# Side-chain swaps in a nanobody against a GIY-YIG domain-containing protein

Target, a GIY-YIG domain-containing protein (possibly one domain of it): MPEKENGIVVYMLQCIDGTLYTGWTNHLEKRLAAHNAGRGAKYTRSRRPVHLVYQEAQPDRSAALRREAEIKRLTRLQKLALIHGRPLD

Starting nanobody: QVQLQESGGGLVQAGGSLRLSCAASGTIVENYPMGWYRQAPGKQREWVAGILFFGITHYADFVKGRFTISRDNAKNTVFLQMNSLKPEDTAVYYCNRGPPGIGGSDLPWGKGTQVTVSS

Predicted complex (target, then binder):
């Protein structure tokens, strides 16, 4: 469980339509609440409720942005591999 | 303390069916992605099937429509219905929860349940 003030994470949400949304934040609890309140992102606003299905810690904002971009380029199967804790390949 | 206990394995002839169960305690399976994995002798453990929120399921390519993952929230149990079994499905089968970082990847593997498919 991420705690308040836990620092920077990259995360994935499962939307109500089954699609996966990738983002980063320095305050995961607040960010998830914002998504479900319709104040998160345009993509998730119309696809609520959303559920957290993945997170990973990052050391700083630059690392989080790079990792977010990497995950966004993954195929659905590769994203599912991360969600189930298996190596990519 | 979270515990996942696999059961339902056995010896079946090729073409046969088995239904595996994954009973959970200390966690609520409805609140996490859940998955089935398998490990044959001398091979690495490989993912078989997953179930996400809202009844969304997904499968490894080798499943080819033969297996179905499901969840019974009242029993706090995840199932794997395996049909049209082949000798290459012989393995110890395990369940685990995801996602990593929310406790899924950190859970120890259980003892698993042996599935043996004879030709």
């Amino acid at each position: 469980m991420p705690e308040k003030e836990n620092g920077i994470v990259v995360y994935m949400l499962q939307c109500i339509d089954g699609t996966l949304y990738t983002g980063w934040t320095n305050h995961l609890e607040k960010r998830l609440a914002a998504h479900n309140a319709g104040r998160g992102a345009k993509y998730t606003r119309s696809r609520r409720p959303v559920h957290l299905v993945y997170q990973e810690a990052q050391p700083d904002r630059s690392a989080a942005l790079r990792r977010e971009a990497e995950i966004k380029r993954l195929t659905r199967l590769q994203k599912l591999a991360l969600i189930h804790g298996r190596p990519l390949d | 303390q979270v515990q996942l206990q696999e059961s339902g394995g056995g010896l079946v002839q090729a073409g046969g069916s088995l239904r595996l169960s994954c009973a959970a305690s200390g966690t609520i399976v409805e609140n996490y992605p859940m998955g089935w994995y398998r490990q044959a002798p001398g091979k690495q453990r490989e993912w078989v099937a997953g179930i996400l929120f809202f009844g969304i399921t997904h499968y490894a390519d080798f499943v080819k429509g033969r297996f179905t993952i499901s969840r019974d929230n009242a029993k706090n149990t995840v199932f794997l219905q395996m049909n049209s079994l082949k000798p290459e499905d012989t393995a110890v089968y395990y369940c685990n929860r995801g996602p990593p970082g929310i406790g899924g990847s950190d859970l120890p593997w259980g003892k698993g349940t042996q599935v043996t498919v004879s030709s």

The site combined strands carrying the target's Gln14, His51 and Val53 through Ala57, loop residues including Ile16 and Pro49, and a helical surface running from Arg76 to His84. The nanobody reached it mainly through CDR2 and CDR3, with help from CDR1 and the framework. All structures and binding effects here were computed, and none was measured.

Numbering is sequential along each chain and follows no antibody scheme. Every swap was in the nanobody, and each candidate was compared with the baseline, the best design up to that point.

## CDR2 and CDR3 along the target's strands

The first candidate was F54L, in CDR2, where Phe54 lay against the target's Ile16, Pro49 and His51. The swap was predicted to weaken binding, and the complex could not be modelled reliably. Leucine keeps the hydrophobic character but lacks the broad, flat ring that probably suited this patch.

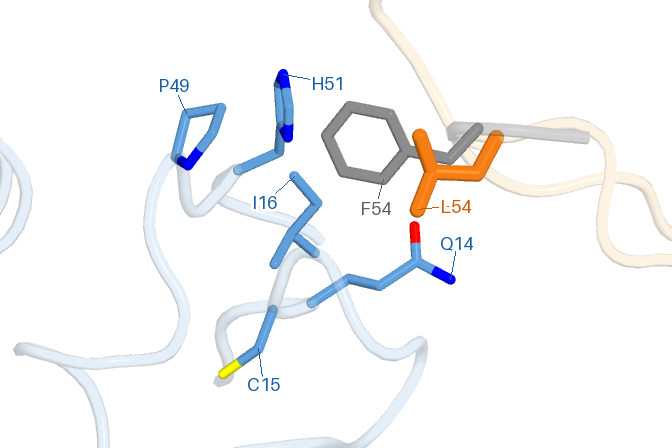
F54L with the target's Gln14, Cys15, Ile16, Pro49 and His51, showing the old side chain in gray, the new one in orange and target residues in blue. Throughout, dashed lines are the polar contacts of just the one model drawn; only those that persist from model to model count as bonds in the text.

L52R put a long, charged side chain in place of the nanobody's Leu52, which rested against the target's Gln14. Predicted binding was sharply reduced, with no dependable placement of the nanobody. Arginine may have been hard to fit and to solvate in a spot occupied by a compact hydrocarbon.

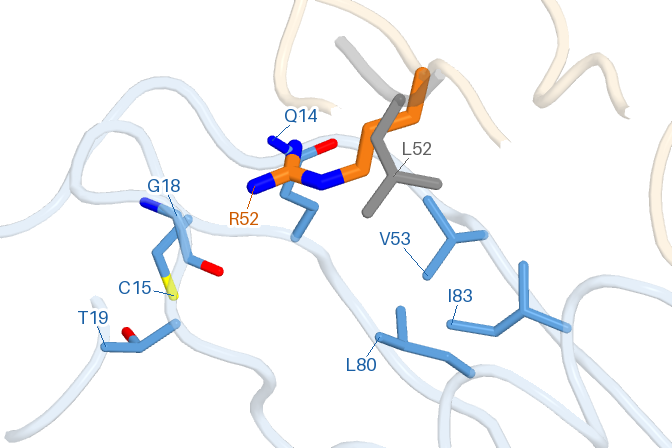
L52R laid onto the baseline pose, with target residues including Gln14, Val53, Leu80 and Ile83.

In CDR3, P100I replaced a proline that touched the target's Gly85. The calculation favored it, and it became the baseline. Ile100 contacted the target's Leu52, Tyr54 and Gln55 and made a hydrogen bond to Gln55 involving the backbone, while the nanobody's Pro99 traded contact with Tyr54 for Gly85. Removing proline frees a backbone NH and loosens the chain, which plausibly let the loop settle along the strand.

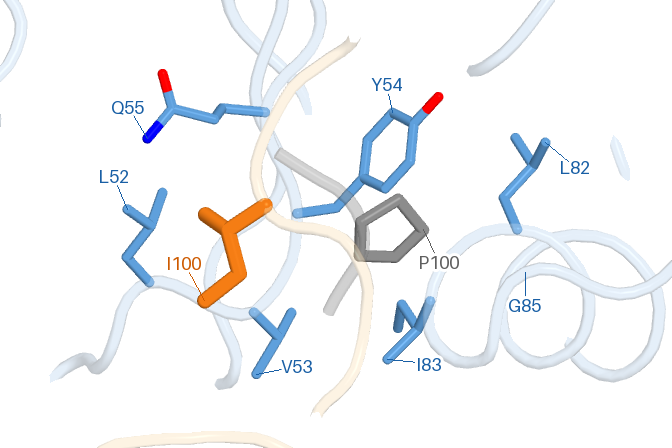
P100I with target residues including Leu52, Tyr54, Gln55 and Gly85.

F53E changed a CDR2 residue whose ring lay against the target's Gln14, His51 and Val53 and whose backbone hydrogen-bonded to Gln14. It was strongly disfavored by the calculation, and the resulting pose was uncertain. Glutamate could in principle keep the backbone bond, so the likelier costs were the lost ring and a charge that was partly shielded from water.

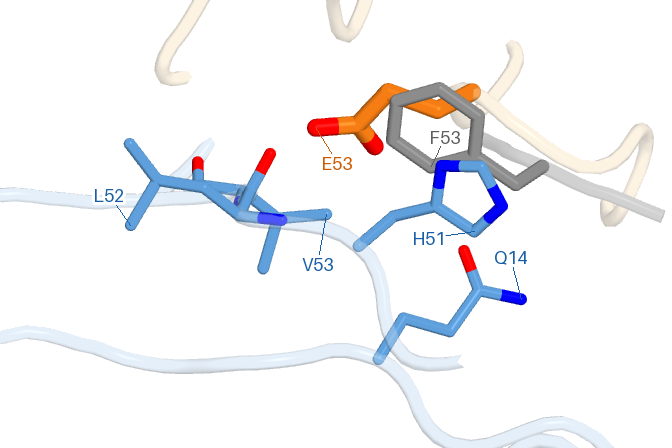
F53E laid onto the baseline pose, with the target's Gln14, His51, Leu52 and Val53.

P99G removed the ring of CDR3's Pro99, which now sat against the target's His84 and Gly85. Predicted binding was greatly improved, so the baseline became P99G/P100I. Gly99 formed backbone-to-backbone hydrogen bonds with the target's Gln55 and Ile83, although Ile100 gave up its bond to Gln55 and its contact with the target's Leu52. With a free NH and no side chain, glycine probably let the main chain fit closely between strand and helix.

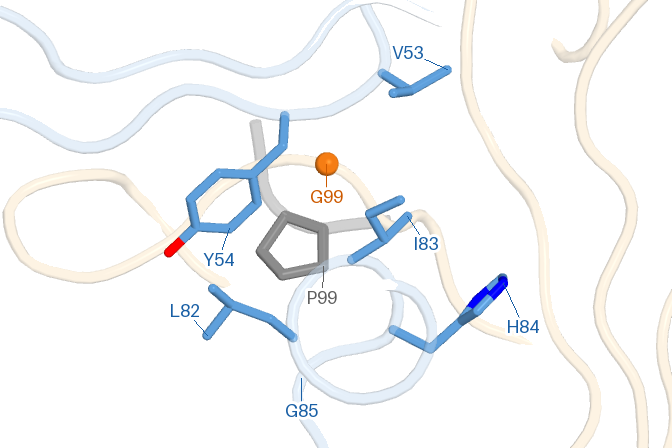
P99G with target residues including Tyr54, Ile83, His84 and Gly85.

F54Y added a hydroxyl to the nanobody's Phe54, which in this baseline touched the target's Gln14, Cys15, Ile16, Pro49 and His51. The swap was predicted to weaken binding severely and gave no trustworthy model of the complex. Together with the leucine result, this suggested a patch that suited a flat ring but had little tolerance for a polar extension at its tip.

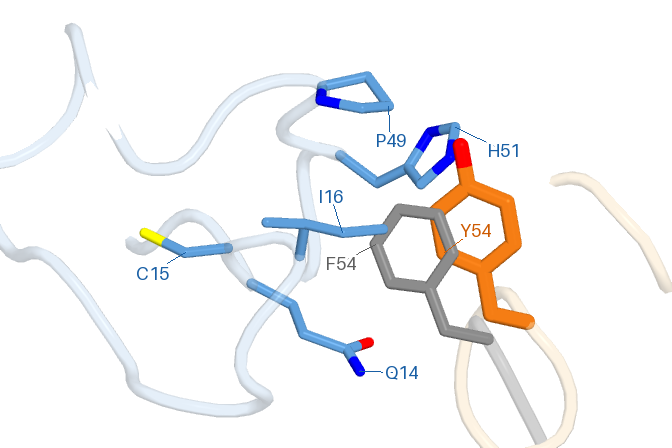
F54Y laid onto the baseline pose, with the target's Gln14, Cys15, Ile16, Pro49 and His51.

L52T placed a smaller residue where the nanobody's Leu52 met the target's Gln14. Predicted binding was much reduced, and the docking was unreliable. Threonine is short, polar and branched next to the backbone, so it may have left space unfilled. Like arginine, it departed from leucine in both shape and polarity.

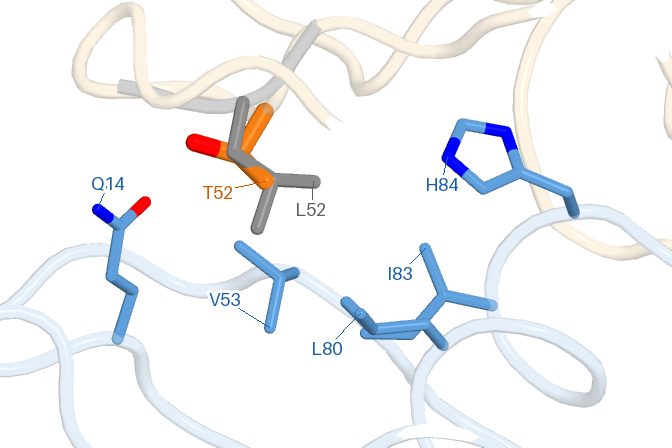
L52T laid onto the baseline pose, with the target's Gln14, Val53, Leu80, Ile83 and His84.

G101A added a methyl group to CDR3's Gly101, whose main chain hydrogen-bonded to that of the target's Gln55. The calculation disfavored it. Ala101 kept the bond and also touched the target's Tyr54 and Glu56, so the contacts did not explain the result. The loop may have needed backbone angles that come more easily to glycine.

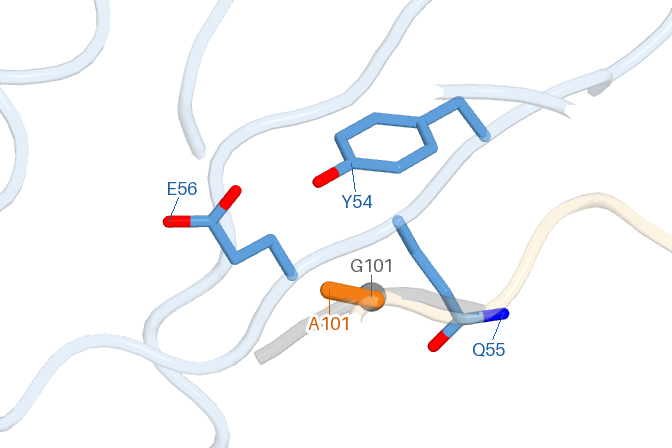
G101A with the target's Tyr54, Gln55 and Glu56.

## Around the target's Ile83 and His84

I51Y introduced an aromatic ring at CDR2's Ile51, which only grazed the target's His84. Predicted binding was reduced. Tyr51 was just as remote from the target, leaving no interface explanation. This position usually points into the nanobody's own core, where a larger residue could have disturbed the support for CDR2.

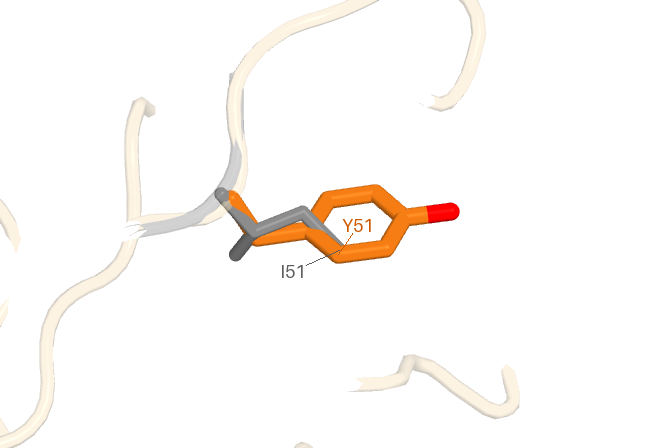
I51Y, with no target residue close enough to be drawn.

G99N gave a side chain to the nanobody's Gly99, whose backbone bonded to the target's Gln55 and Ile83. This was predicted to weaken binding. Asn99 kept the bond to Ile83, and framework Tyr37 gained contact with the target's His84, but both positions 99 and 101 lost their backbone bonds to Gln55. Since glycine outdid both proline and asparagine, close approach of the main chain seemed to matter here.

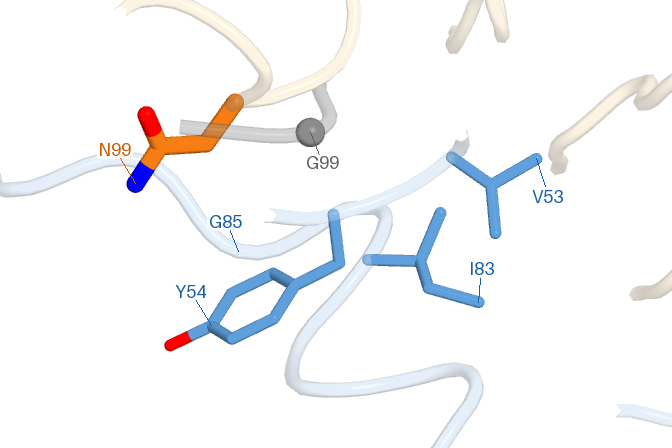
G99N with the target's Val53, Tyr54, Ile83 and Gly85.

In CDR1, P33V replaced a proline that leaned on the target's Val53 and Ile83. Predicted binding was essentially unchanged, and the baseline kept proline. Val33 touched the same residues, and framework Trp47 gained a hydrogen bond to the target's His84 with no evident benefit. Either small nonpolar side chain apparently covered this hydrophobic spot adequately.

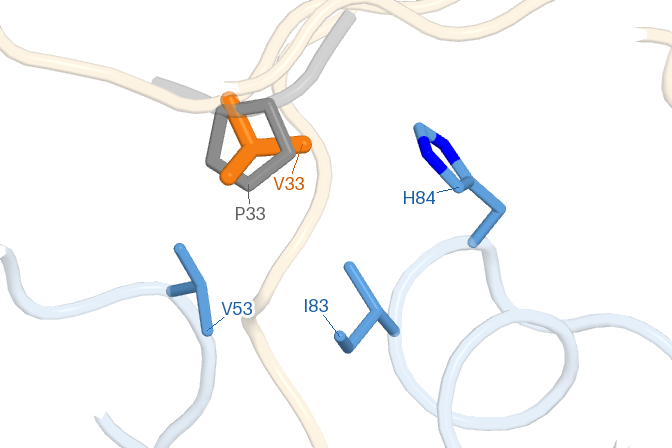
P33V with the target's Val53, Ile83 and His84.

L52F exchanged the nanobody's Leu52, still against the target's Gln14, for a larger hydrophobic residue. The calculation strongly disfavored it and could not place the nanobody with confidence. Hydrophobicity alone was evidently not enough. With arginine, threonine and phenylalanine all faring badly, the simplest inference was a space closely matched to leucine's size and shape.

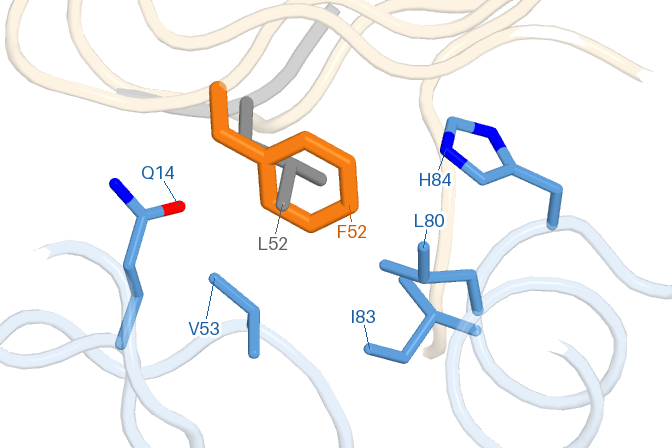
L52F with the target's Gln14, Val53, Leu80, Ile83 and His84.

G98R put arginine at CDR3's Gly98, which had only brushed the target's Ile83. The swap was predicted to weaken binding. Arg98 reached the target's His84, and Ile100 gained contact with the target's Leu52 and Val53. However, Gly99 lost its backbone bond to Ile83, and Gly101 exchanged its backbone-to-backbone bond with Gln55 for one involving only one backbone. The added bulk seemed to shift the loop at the expense of its main-chain pairing.

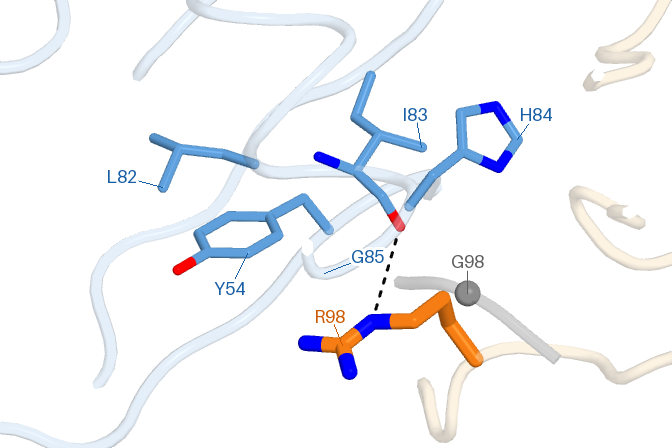
G98R with the target's Tyr54, Leu82, Ile83, His84 and Gly85.

## The CDR2 flanks and the CDR3 tip

H58V changed the nanobody's His58, which lay against the target's Leu80 and His84 and hydrogen-bonded to the latter. Predicted binding was heavily reduced, and no credible pose emerged. Valine is shorter and has no side-chain donor or acceptor, so it probably sacrificed both reach and polar pairing at the helix.

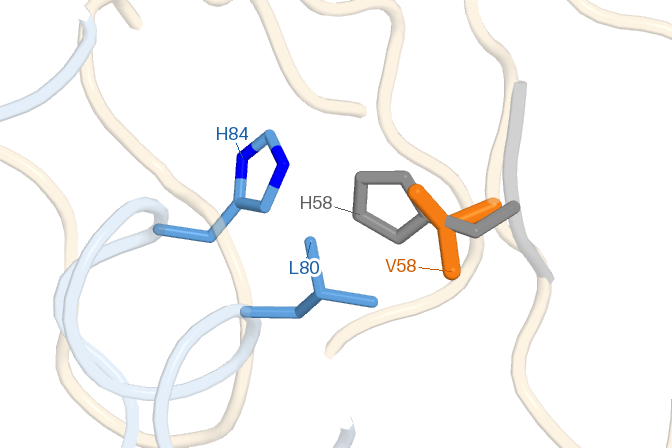
H58V laid onto the baseline pose, with the target's Leu80 and His84.

G101F set a large ring on the nanobody's Gly101, a backbone partner of the target's Gln55. It was disfavored by the calculation. Phe101 made only glancing contact with Gln55, and the hydrogen bond was gone. As alanine had also lost ground while keeping that bond, the shared problem may have been the loss of glycine's conformational freedom.

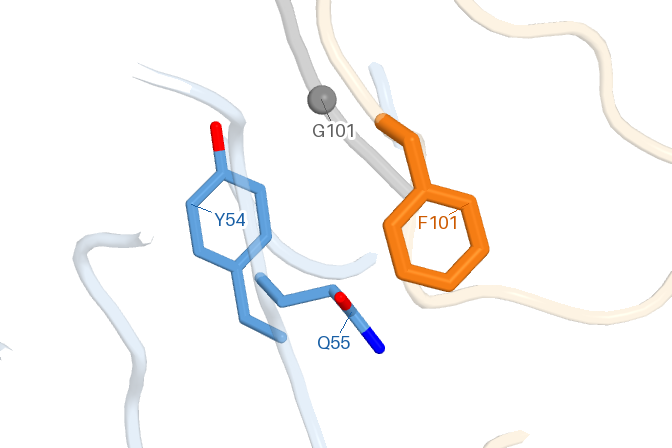
G101F with the target's Tyr54 and Gln55.

G50N added a polar side chain at the start of CDR2, where Gly50 had little contact with the target's His84. The swap was predicted to weaken binding markedly, and the modelled arrangement was doubtful. Glycine may have been leaving room for the target's helix or for neighboring nanobody side chains, though its sparse contacts could not confirm this.

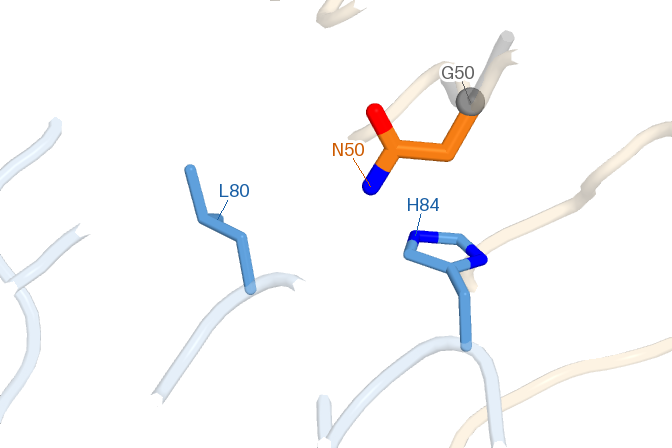
G50N with the target's Leu80 and His84.

I56D placed a negative charge at CDR2's Ile56, which in this baseline only skimmed the target's Gln14 and Arg76. Predicted binding was improved, and the swap joined the baseline. Asp56 formed a salt bridge with Arg76, and the nanobody's Phe54 gained a backbone hydrogen bond to Gln14. Meanwhile, Phe53 lost contact with the target's Val53, and His58 no longer rested on His84 but kept its hydrogen bond. Trading an underused hydrophobic group for a complementary charge was the likely source of the gain.

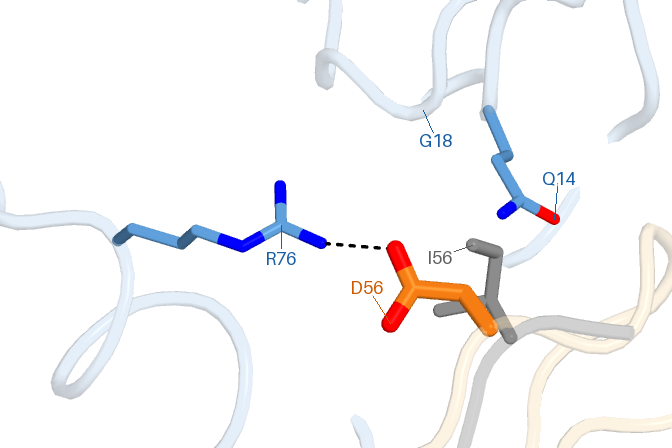
I56D with the target's Gln14, Gly18 and Arg76.

## What this target wants from a binder

The best design was I56D/P99G/P100I, with a confidently modelled interface and predicted binding greatly improved over the start.

Final nanobody: QVQLQESGGGLVQAGGSLRLSCAASGTIVENYPMGWYRQAPGKQREWVAGILFFGDTHYADFVKGRFTISRDNAKNTVFLQMNSLKPEDTAVYYCNRGGIGIGGSDLPWGKGTQVTVSS

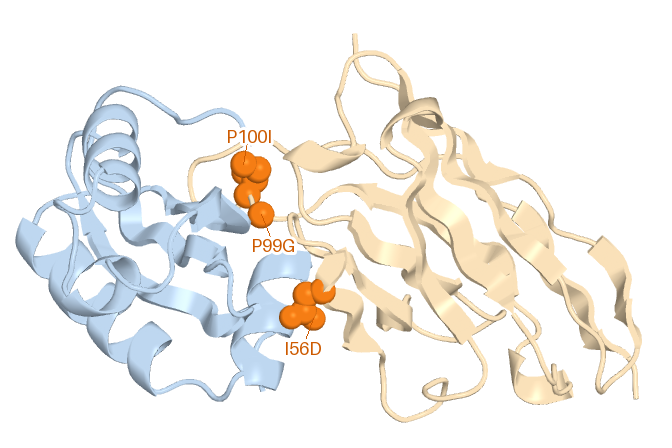
The whole final complex, with the target in pale blue, the nanobody in pale orange and the side chains that differ from the start as orange spheres.

In CDR2, the predictions favored closely fitting nonpolar side chains: Leu52 against the target's Gln14, Phe53 against His51, and Phe54 over the Ile16 and Pro49 patch. Toward the target's helical surface they favored polar partners, with Asp56 opposite Arg76 and His58 hydrogen-bonded to His84. CDR1 accepted either proline or valine at position 33, over the target's Val53 and Ile83. Framework Tyr37 and Trp47 also met the target at His84, but were never varied.

In CDR3, the predictions favored a main chain free to pair with the target's backbone. The nanobody's Gly99 bonded to Gln55 and Ile83, Gly101 to Gln55, and Ile102 to Ala57, while Ile100 lay against Gln55. Isoleucine was the only replacement tried at position 100, so its advantage may have come as much from removing proline as from its own side chain.

The calculations argued against proline at nanobody positions 99 and 100, added side chains at Gly50, Gly98, Gly99 and Gly101, and extra bulk at Ile51. They also disfavored every replacement tried for Leu52, Phe53, Phe54 and His58, including conservative ones. Charge was favored where it found a partner at a loosely contacting position, and disfavored where it displaced a well-seated hydrophobic side chain.